# Designing a nanobody against a short-chain dehydrogenase/reductase

The target is a short-chain dehydrogenase/reductase (SDR) from Alteromonadaceae.

Target sequence: MSADIRLDFSNKRALVIGSEKGIGAAVKHQLLNAGCDVVGTSRTTTDDPSVLPLDLSNAESVDAFIQCIEQDFTFDYLIHNAGIILPEPADMLSADAIKTVCDVNLVSPLKILSAVAGQMKSRKHGKIVGIASIASVVSKPNSVVYSSSKSGFVGALRSLAVELAEYGILVNSVSPGPTSTEMIERWVSDEKQKEIARTIPLKRLACVDDIANVVLFLCSDLNTYITAQNIIVDGGFTST

Starting nanobody, numbered sequentially: EVQLVESGGGLVQAGGSLRLSCVASGIKFSSYSGAWYRQPPGNERDWVATIMGNTPFYADSVKGRFTVSRDNAKNTLYLQMNSLEPEDTATYYCWDFKHMIWGQGTLVTVSS

Predicted starting complex, target first:
């Protein structure tokens, strides 16, 4: 069945952190198609002038980015999508991996959330969606640092939501389950992907649009009362 | 009319230097962000450099040779281009992130 409902984001501006790959790219494309102006970010060079450079592992890059968005922009929506995983056995965690994963997935996002929250609070307007992971609620081997960072990110968004609610600002996280991204398609065999799909009640990996649809709904005018929630979008994976 | 006007282009021999300027009219240029792009003949527009606050970012092809800067008192974005190569031949455009507008471009031709 074709979806005929269109969300209208005309005359709105979104900031999409990590807008050039995976779920972030799907969110950006859907927002643009719905009439929204989008300012994106990417760690790598891009010829798209609406995409600002941002390296979440680099404090100088993050500080420069924050200075820019505080002074030059106002946003109706923030979608925070960037994240990394560096799997390691629990008894062999490297200091470099701990720092990098925590900086990218939690520390730098906190700084960006704070800057955007400040402008939204002063205008009493805005919606924030952070892309977390089901790793925030369930765990698997070799993911101590990743699960810590994503759980911390969900906690940060919940706390921000409670504090900003009196200003009419809604803040939520979306926690995807196994999702077919460009990285998964390149680095995970078809056989392994089918094995993962069998563990999901819906019997398939999510596509990036399954996640982006929820993000757009949470940012839309249809969302008048969902805040401080961690919305699991996983095809039933975590309920079995 | 609101526009960005680039100047300082021209013909220069390889190894030479040029300084491009971009001045806003009808608006105040962004105080905290700006970028330079270039369009080589017959090609698409490529990113060259961005400045955000006091932090510059460069394409790999120009690192160490080009410097982006701004003078907020003069409402001007600059691109200092040193050690120019024939591959740097292009029309150079400035971009203002705040207003999301392009300049009209200035041609740089680097002869061998």
């Amino acid at each position: 069945m074709s979806a005929d409902i269109r969300l209208d984001f005309s005359n709105k501006r979104a900031l999409v952190i990590g807008s050039e790959k995976g779920i972030g790219a799907a969110v950006k494309h859907q927002l643009l198609n719905a009439g929204c102006d989008v300012v994106g970010t990417s760690r790598t060079t891009t010829d798209d002038p609406s995409v600002l450079p941002l390296d979440l592992s680099n404090a100088e890059s993050v500080d420069a980015f924050i200075q820019c968005i505080e002074q030059d922009f106002t946003f109706d929506y923030l979608i925070h999508n960037a994240g990394i995983i560096l799997p390691e056995p629990a008894d062999m965690l490297s200091a470099d991996a701990i720092k990098t994963v925590c900086d990218v997935n939690l520390v730098s996002p906190l700084k960006i959330l704070s800057a955007v929250a400040g402008q939204m609070k002063s205008r009493k307007h805005g919606k924030i969606v952070g892309i977390a992971s089901i790793a925030s609620v369930v765990s698997k081997p070799n993911s101590v640092v990743y699960s810590s960072s994503k759980s911390g990110f969900v906690g940060a968004l919940r706390s921000l939501a409670v504090e900003l609610a009196e200003y009419g600002i809604l803040v939520n996280s979306v926690s995807p389950g196994p999702t077919s991204t460009e990285m998964i398609e390149r680095w995970v065999s078809d056989e392994k992907q089918k094995e993962i799909a069998r563990t999901i009640p819906l019997k398939r990996l999510a596509c990036v649009d399954d996640i982006a649809n929820v993000v757009l709904f949470l940012c839309s005018d249809l969302n008048t009362y969902i805040t401080a929630q961690n919305i699991i979008v996983d095809g039933g994976f975590t309920s079995t | 009319e609101v526009q960005l006007v680039e100047s300082g282009g021209g013909l220069v021999q390889a190894g030479g230097s040029l300084r491009l300027s971009c001045v806003a009219s009808g608006i105040k240029f962004s105080s905290y962000s700006g970028a330079w792009y270039r369009q080589p003949p017959g090609n698409e527009r490529d990113w060259v450099a961005t400045i955000m606050g006091n932090t510059p970012f460069y394409a790999d092809s120009v690192k160490g040779r080009f410097t982006v800067s701004r003078d907020n008192a003069k409402n001007t974005l600059y691109l200092q281009m040193n050690s120019l190569e024939p591959e740097d031949t292009a029309t150079y455009y400035c971009w203002d992130f705040k207003h999301m507008i392009w300049g009209q471009g200035t041609l740089v031709t680097v002869s061998s």

All structures and effects on binding described here are computational predictions, not measurements.

## The CDR1 and CDR2 loops

Problem: Round 1 makes p.Asn54Gln in the nanobody's CDR2. Does a longer amide matter?

Solution: Predicted affinity is essentially unchanged. Neither asparagine nor glutamine keeps a steady contact with the target, so the extra methylene appears to have nothing to act on. The starting design remains the current lead.

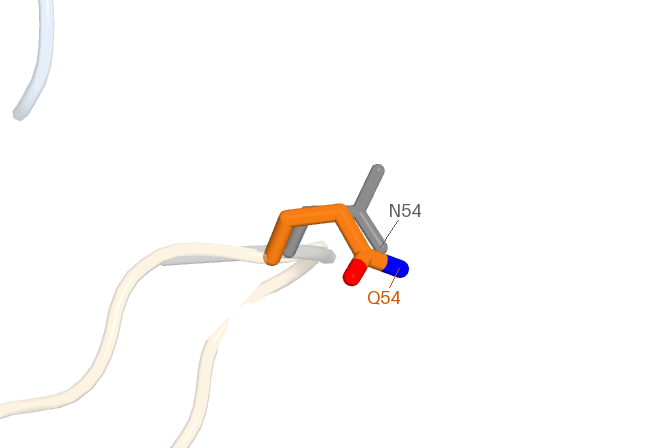
The p.Asn54Gln site, with the old side chain gray and the new one orange; target residues, otherwise blue, are too distant to appear. In every panel, a dashed line is a polar contact in that particular model; only those that persist from model to model count as bonds in the text.

Problem: In round 2, p.Tyr32Asn trades a CDR1 ring for a small amide. What follows?

Solution: Binding is expected to hold steady, and Tyr32 stays. The tyrosine rests against target Gln67 and Gln71, whereas asparagine hydrogen-bonds to Gln71. That bond may offset the lost packing.

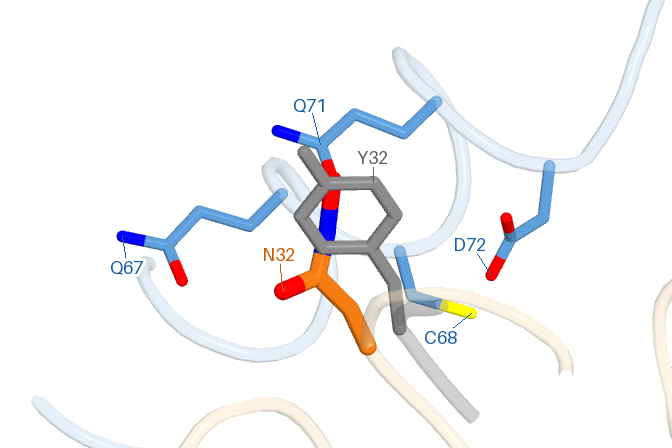
Mutation p.Tyr32Asn beside target Gln67, Cys68, Gln71 and Asp72.

Problem: How does CDR2 respond to a smaller hydrophobic residue, p.Phe57Val, in round 3?

Solution: Modelled affinity hardly moves, so the current lead stands. Both side chains lie against target Pro53, suggesting that this contact does not require an aromatic ring.

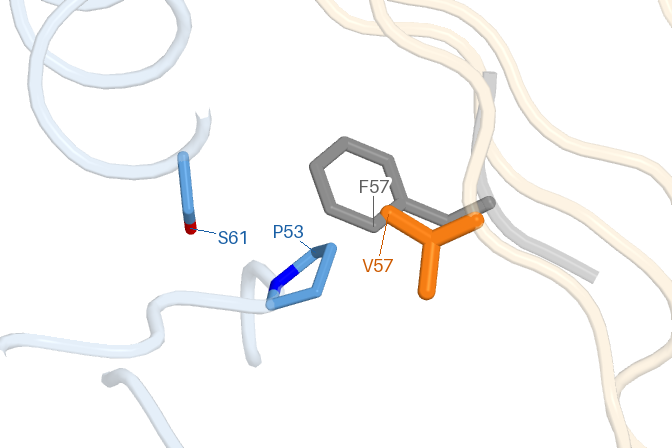
Mutation p.Phe57Val with target Pro53 and Ser61.

Problem: Round 4 tries p.Tyr32Asp. What does an acid do at this CDR1 position?

Solution: It is predicted to weaken binding. Tyrosine's packing against target Gln67 and Gln71 dwindles to a glancing touch on Gln67, although binder Met100 gains contact with target Ser50. Since the similarly sized asparagine is tolerated, charge is the likely problem, with target Asp72 nearby.

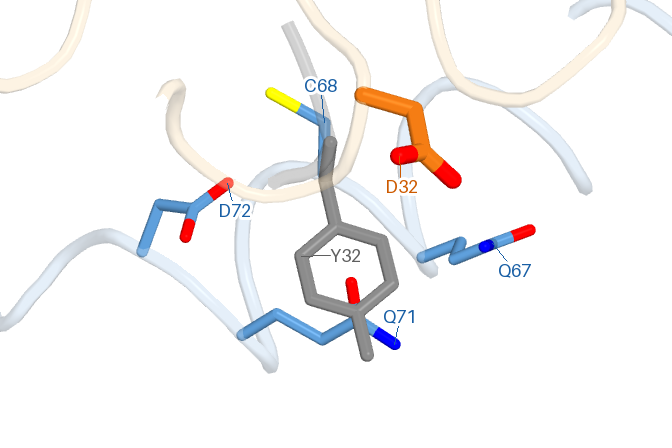
Mutation p.Tyr32Asp alongside target Gln67, Cys68, Gln71 and Asp72.

## Around target Asp72 and Leu52

Problem: What happens when p.Lys98Glu reverses a CDR3 charge in round 5?

Solution: Predicted affinity falls sharply. Binder Lys98 lies against target Asp72, so glutamate plausibly turns attraction into repulsion. The mutant cannot be placed reliably on the target, leaving its contacts unknown.

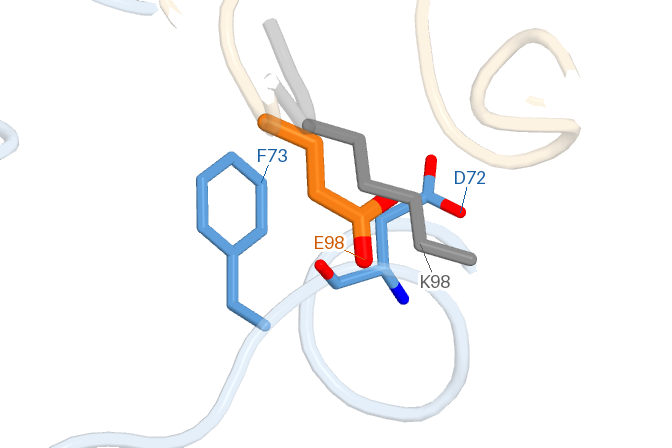
The p.Lys98Glu variant laid onto the earlier pose, with target Asp72 and Phe73.

Problem: Round 6 brings p.Ser33Glu to CDR1. How does a carboxylate compare with a hydroxyl?

Solution: The swap is expected to hurt badly. Binder Ser33 hydrogen-bonds to target Asp72, while the mutant has no dependable binding arrangement. Charged glutamate cannot donate that bond and probably repels the aspartate as well.

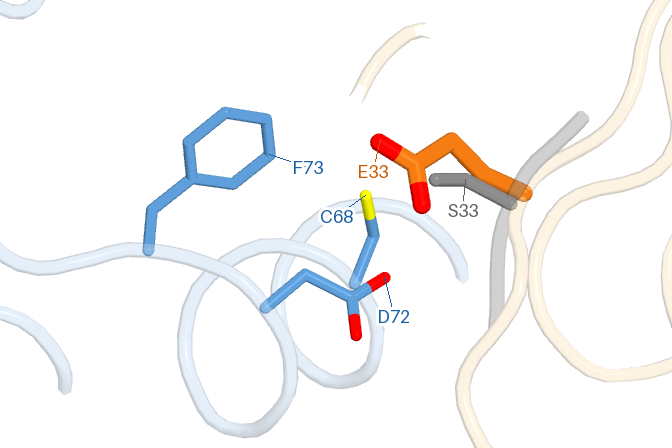
Mutation p.Ser33Glu with target Cys68, Asp72 and Phe73.

Problem: In round 7, p.Phe97Tyr adds a hydroxyl to a CDR3 ring. What is the effect?

Solution: Predicted affinity rises, and this variant becomes the current lead. Either ring sits against target Leu52, and no new hydrogen bond appears, so the contacts do not explain the gain.

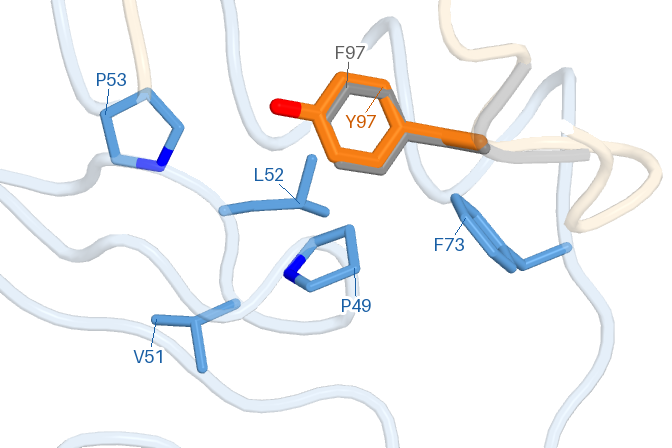
Mutation p.Phe97Tyr among target Pro49, Val51, Leu52, Pro53 and Phe73.

Problem: How does CDR1 fare with a rigid ring, p.Ser33Pro, in round 8?

Solution: The mutation is predicted to diminish binding. Proline meets target Leu52 and Cys68 but gives up serine's hydrogen bond to Asp72. Binder Ser30 also loses its bond to that aspartate, while Ser31 gains one. Packing shifts too, with binder Tyr32 moving from target Gln71 to Asp72 and binder Met52 leaving target Ala64. As with glutamate, the missing hydrogen-bond donor is a plausible cause.

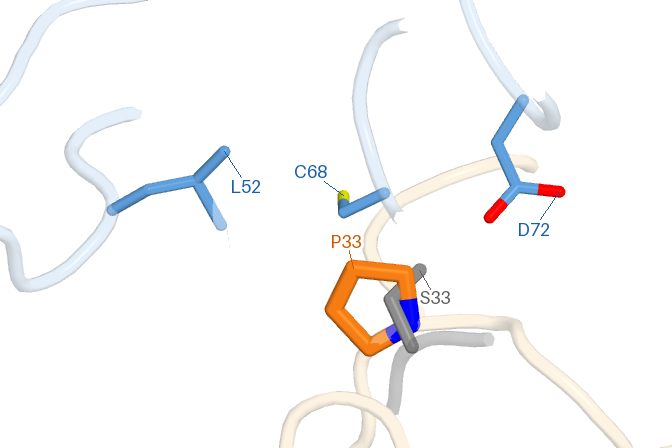
Mutation p.Ser33Pro near target Leu52, Cys68 and Asp72.

## The surface facing CDR2

Problem: Round 9 makes p.Met52Glu in CDR2. What comes of a charged side chain of similar length?

Solution: Predicted affinity falls. Methionine nestles among target Pro53, Ala64, Phe65 and Cys68, a largely nonpolar patch. The mutant docks differently, with glutamate just grazing target Ile84. Burying a charge in the original patch would likely be costly.

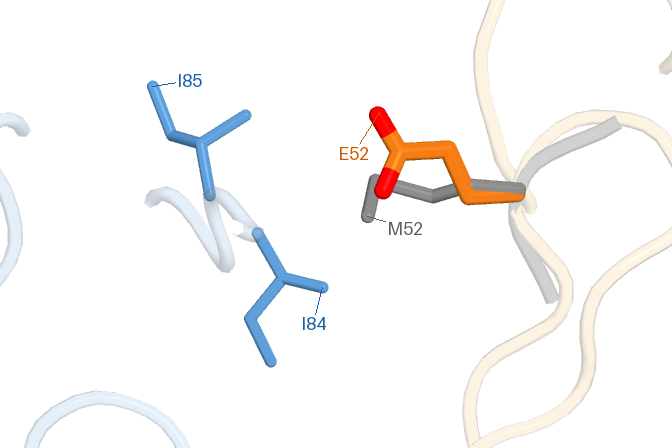
Mutation p.Met52Glu near target Ile84 and Ile85, with the old binder laid onto the new pose.

Problem: In round 10, p.Thr50Leu makes a CDR2 residue larger and more hydrophobic. Which way does this go?

Solution: It is predicted to weaken binding greatly. Both residues contact target Pro53, but binder Thr55 loses its contact with target Ala64. Leucine's bulk may displace the loop, though the contacts explain little of so large a drop.

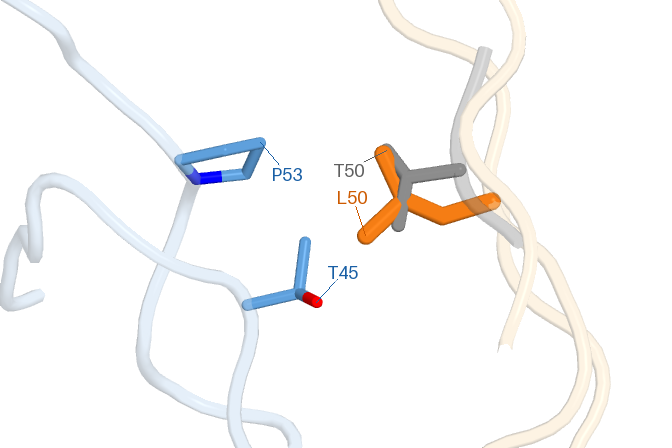
Mutation p.Thr50Leu with target Thr45 and Pro53.

Problem: What does added bulk do at the end of CDR2, with p.Ala59Val in round 11?

Solution: Computed affinity stays level, and the mutation is not kept. Alanine only brushes target Thr45, whereas valine settles against it. This extra contact seems to contribute little.

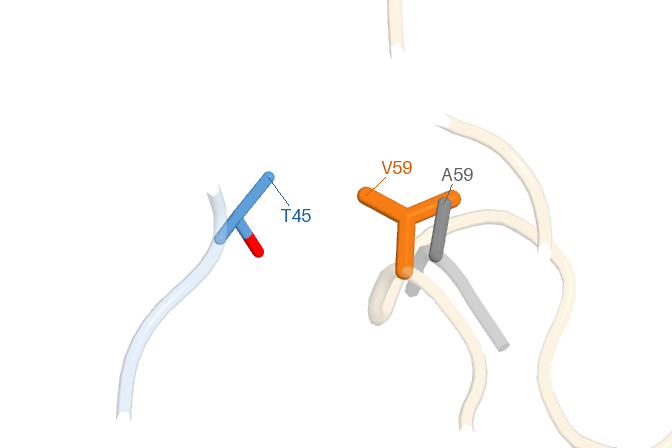
Mutation p.Ala59Val next to target Thr45.

Problem: Round 12 tests p.Met52Phe. How does an aromatic ring do in this part of CDR2?

Solution: It is expected to hurt. Phenylalanine retains methionine's contacts with target Pro53, Ala64, Phe65 and Cys68, and even adds Leu52. Taken with the glutamate result, this suggests that the patch suits a side chain that is both nonpolar and flexible. Touching more residues need not mean fitting better.

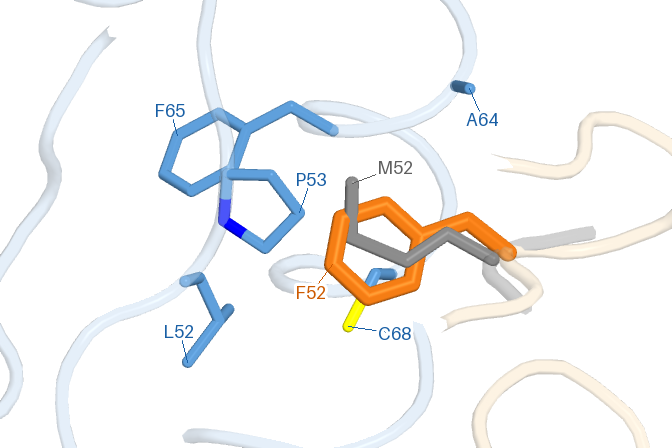
Mutation p.Met52Phe among target Leu52, Pro53, Ala64, Phe65 and Cys68.

## The CDR3 loop

Problem: In round 13, p.Lys98Phe replaces a CDR3 charge with a ring. What results?

Solution: Predicted affinity falls steeply. Phenylalanine still touches target Asp72 and also reaches Phe73, but binder Ser33 loses its hydrogen bond to Asp72. New contacts from binder Tyr32 to target Cys68 and binder Tyr97 to target Pro49 do not compensate. Both replacements of Lys98 remove a positive charge beside the aspartate, which likely matters more than added packing.

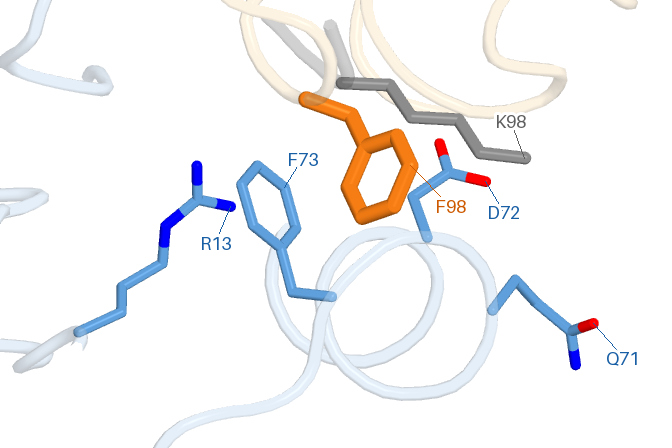
Mutation p.Lys98Phe with target Arg13, Gln71, Asp72 and Phe73.

Problem: Round 14 introduces p.Met100Arg. What does another positive charge do in CDR3?

Solution: It is predicted to strengthen binding, and Arg100 joins Tyr97 in the current lead. Methionine merely skims target Arg13, Asp37 and Ser50, whereas arginine forms a salt bridge with Asp37. That pairing apparently outweighs the nearby like charge of target Arg13.

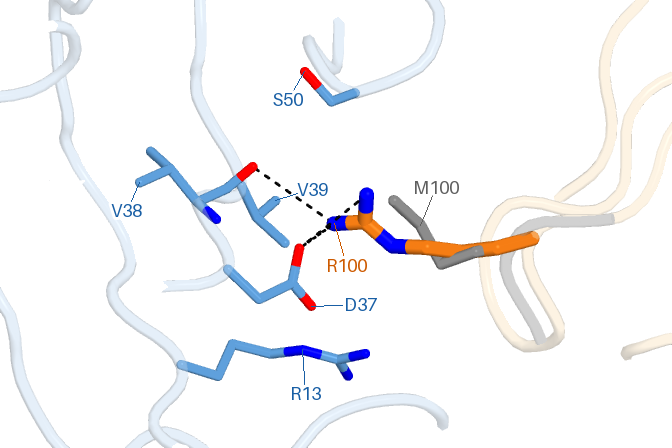
Mutation p.Met100Arg beside target Arg13, Asp37, Val38, Val39 and Ser50.

## Along the target helix

Problem: Does exchanging small polar residues in CDR1, p.Ser31Asn, make a difference in round 15?

Solution: The predicted effect is neutral, and Ser31 stays. Neither side chain engages the target consistently, which probably accounts for the tolerance.

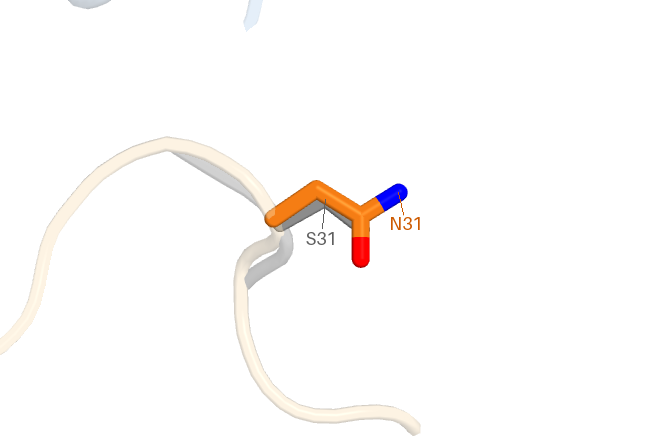
Mutation p.Ser31Asn, with no target residue near enough to draw.

Problem: Round 16 makes p.Gly53Pro in CDR2. What happens when the most flexible residue becomes the most constrained?

Solution: The change is predicted to boost binding and enters the current lead. Glycine scarcely reaches target Gln67, while proline rests on both Ala64 and Gln67 in the helix. Binder Tyr97 also gains contact with target Pro49. Besides supplying surface, proline may hold the loop in a suitable shape.

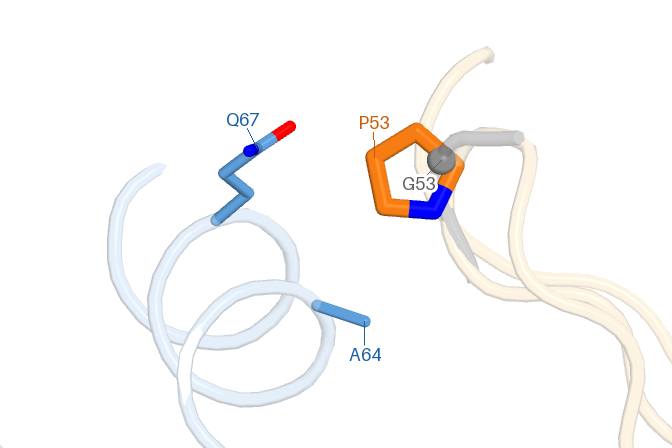
Mutation p.Gly53Pro with target Ala64 and Gln67.

Problem: In round 17, p.Tyr32Arg places a positive charge in CDR1. How does it fare?

Solution: Predicted affinity falls, so Tyr32 is retained. In the current lead, tyrosine lies against target Gln71 and Asp72. Arginine keeps only Gln71 and forms no salt bridge, while binder Ser30 loses its hydrogen bond to Asp72. Binder Met52 gains contact with target Leu52, and binder Arg100 bonds to the backbone of target Val38, but these do not make up the loss. With aspartate also unfavorable and asparagine tolerated, position 32 seems to prefer an uncharged residue.

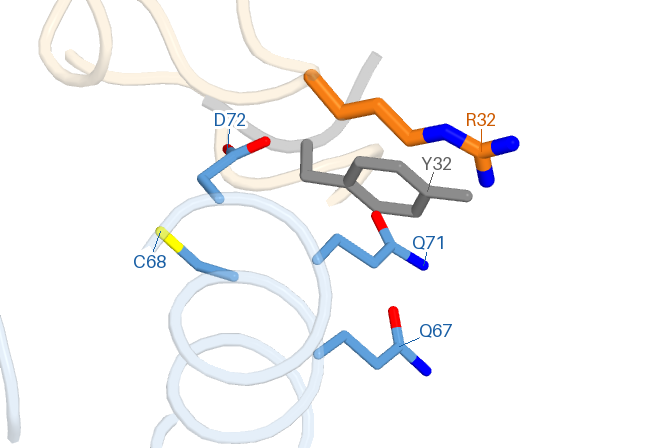
Mutation p.Tyr32Arg beside target Gln67, Cys68, Gln71 and Asp72.

## The whole interface

The best design combines p.Phe97Tyr, p.Met100Arg and p.Gly53Pro. Its predicted binding is far better than that of the starting nanobody, and its interface is modelled with confidence.

Final sequence: EVQLVESGGGLVQAGGSLRLSCVASGIKFSSYSGAWYRQPPGNERDWVATIMPNTPFYADSVKGRFTVSRDNAKNTLYLQMNSLEPEDTATYYCWDYKHRIWGQGTLVTVSS

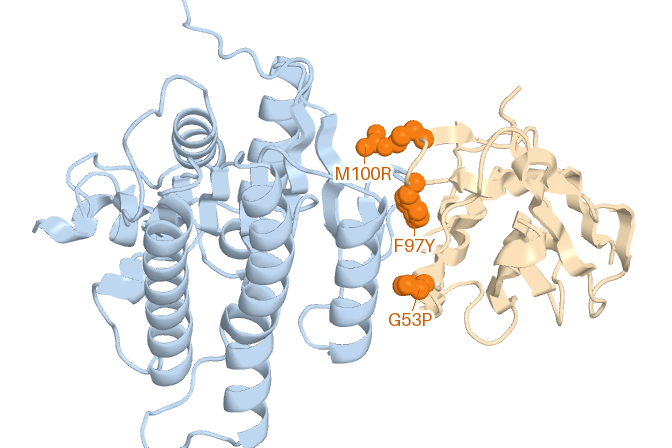
The final complex, with the target pale blue, the binder pale orange and the mutated side chains as orange spheres.

The predictions favor a binder that surrounds target Asp72 with hydrogen-bond donors and positive charge, here Ser30, Ser33 and Lys98. They also favor flexible, nonpolar binder Met52 against target Pro53, Ala64, Phe65 and Cys68, accompanied by a compact threonine at binder position 50 and a proline at 53. In CDR3, the preferred residues are Tyr97 against target Pro49 and Leu52, and Arg100 paired with target Asp37. Binder Tyr37, Trp47, Trp95 and Trp102 cover the target loop from Thr45 to Pro49, though their importance is untested.

The substitutions tried at binder positions 31, 54, 57 and 59 make little predicted difference. The predictions argue against acids at binder positions 32, 33, 52 and 98, arginine at 32, proline at 33, leucine at 50, and phenylalanine at 52 or 98, even where the replacement adds contacts.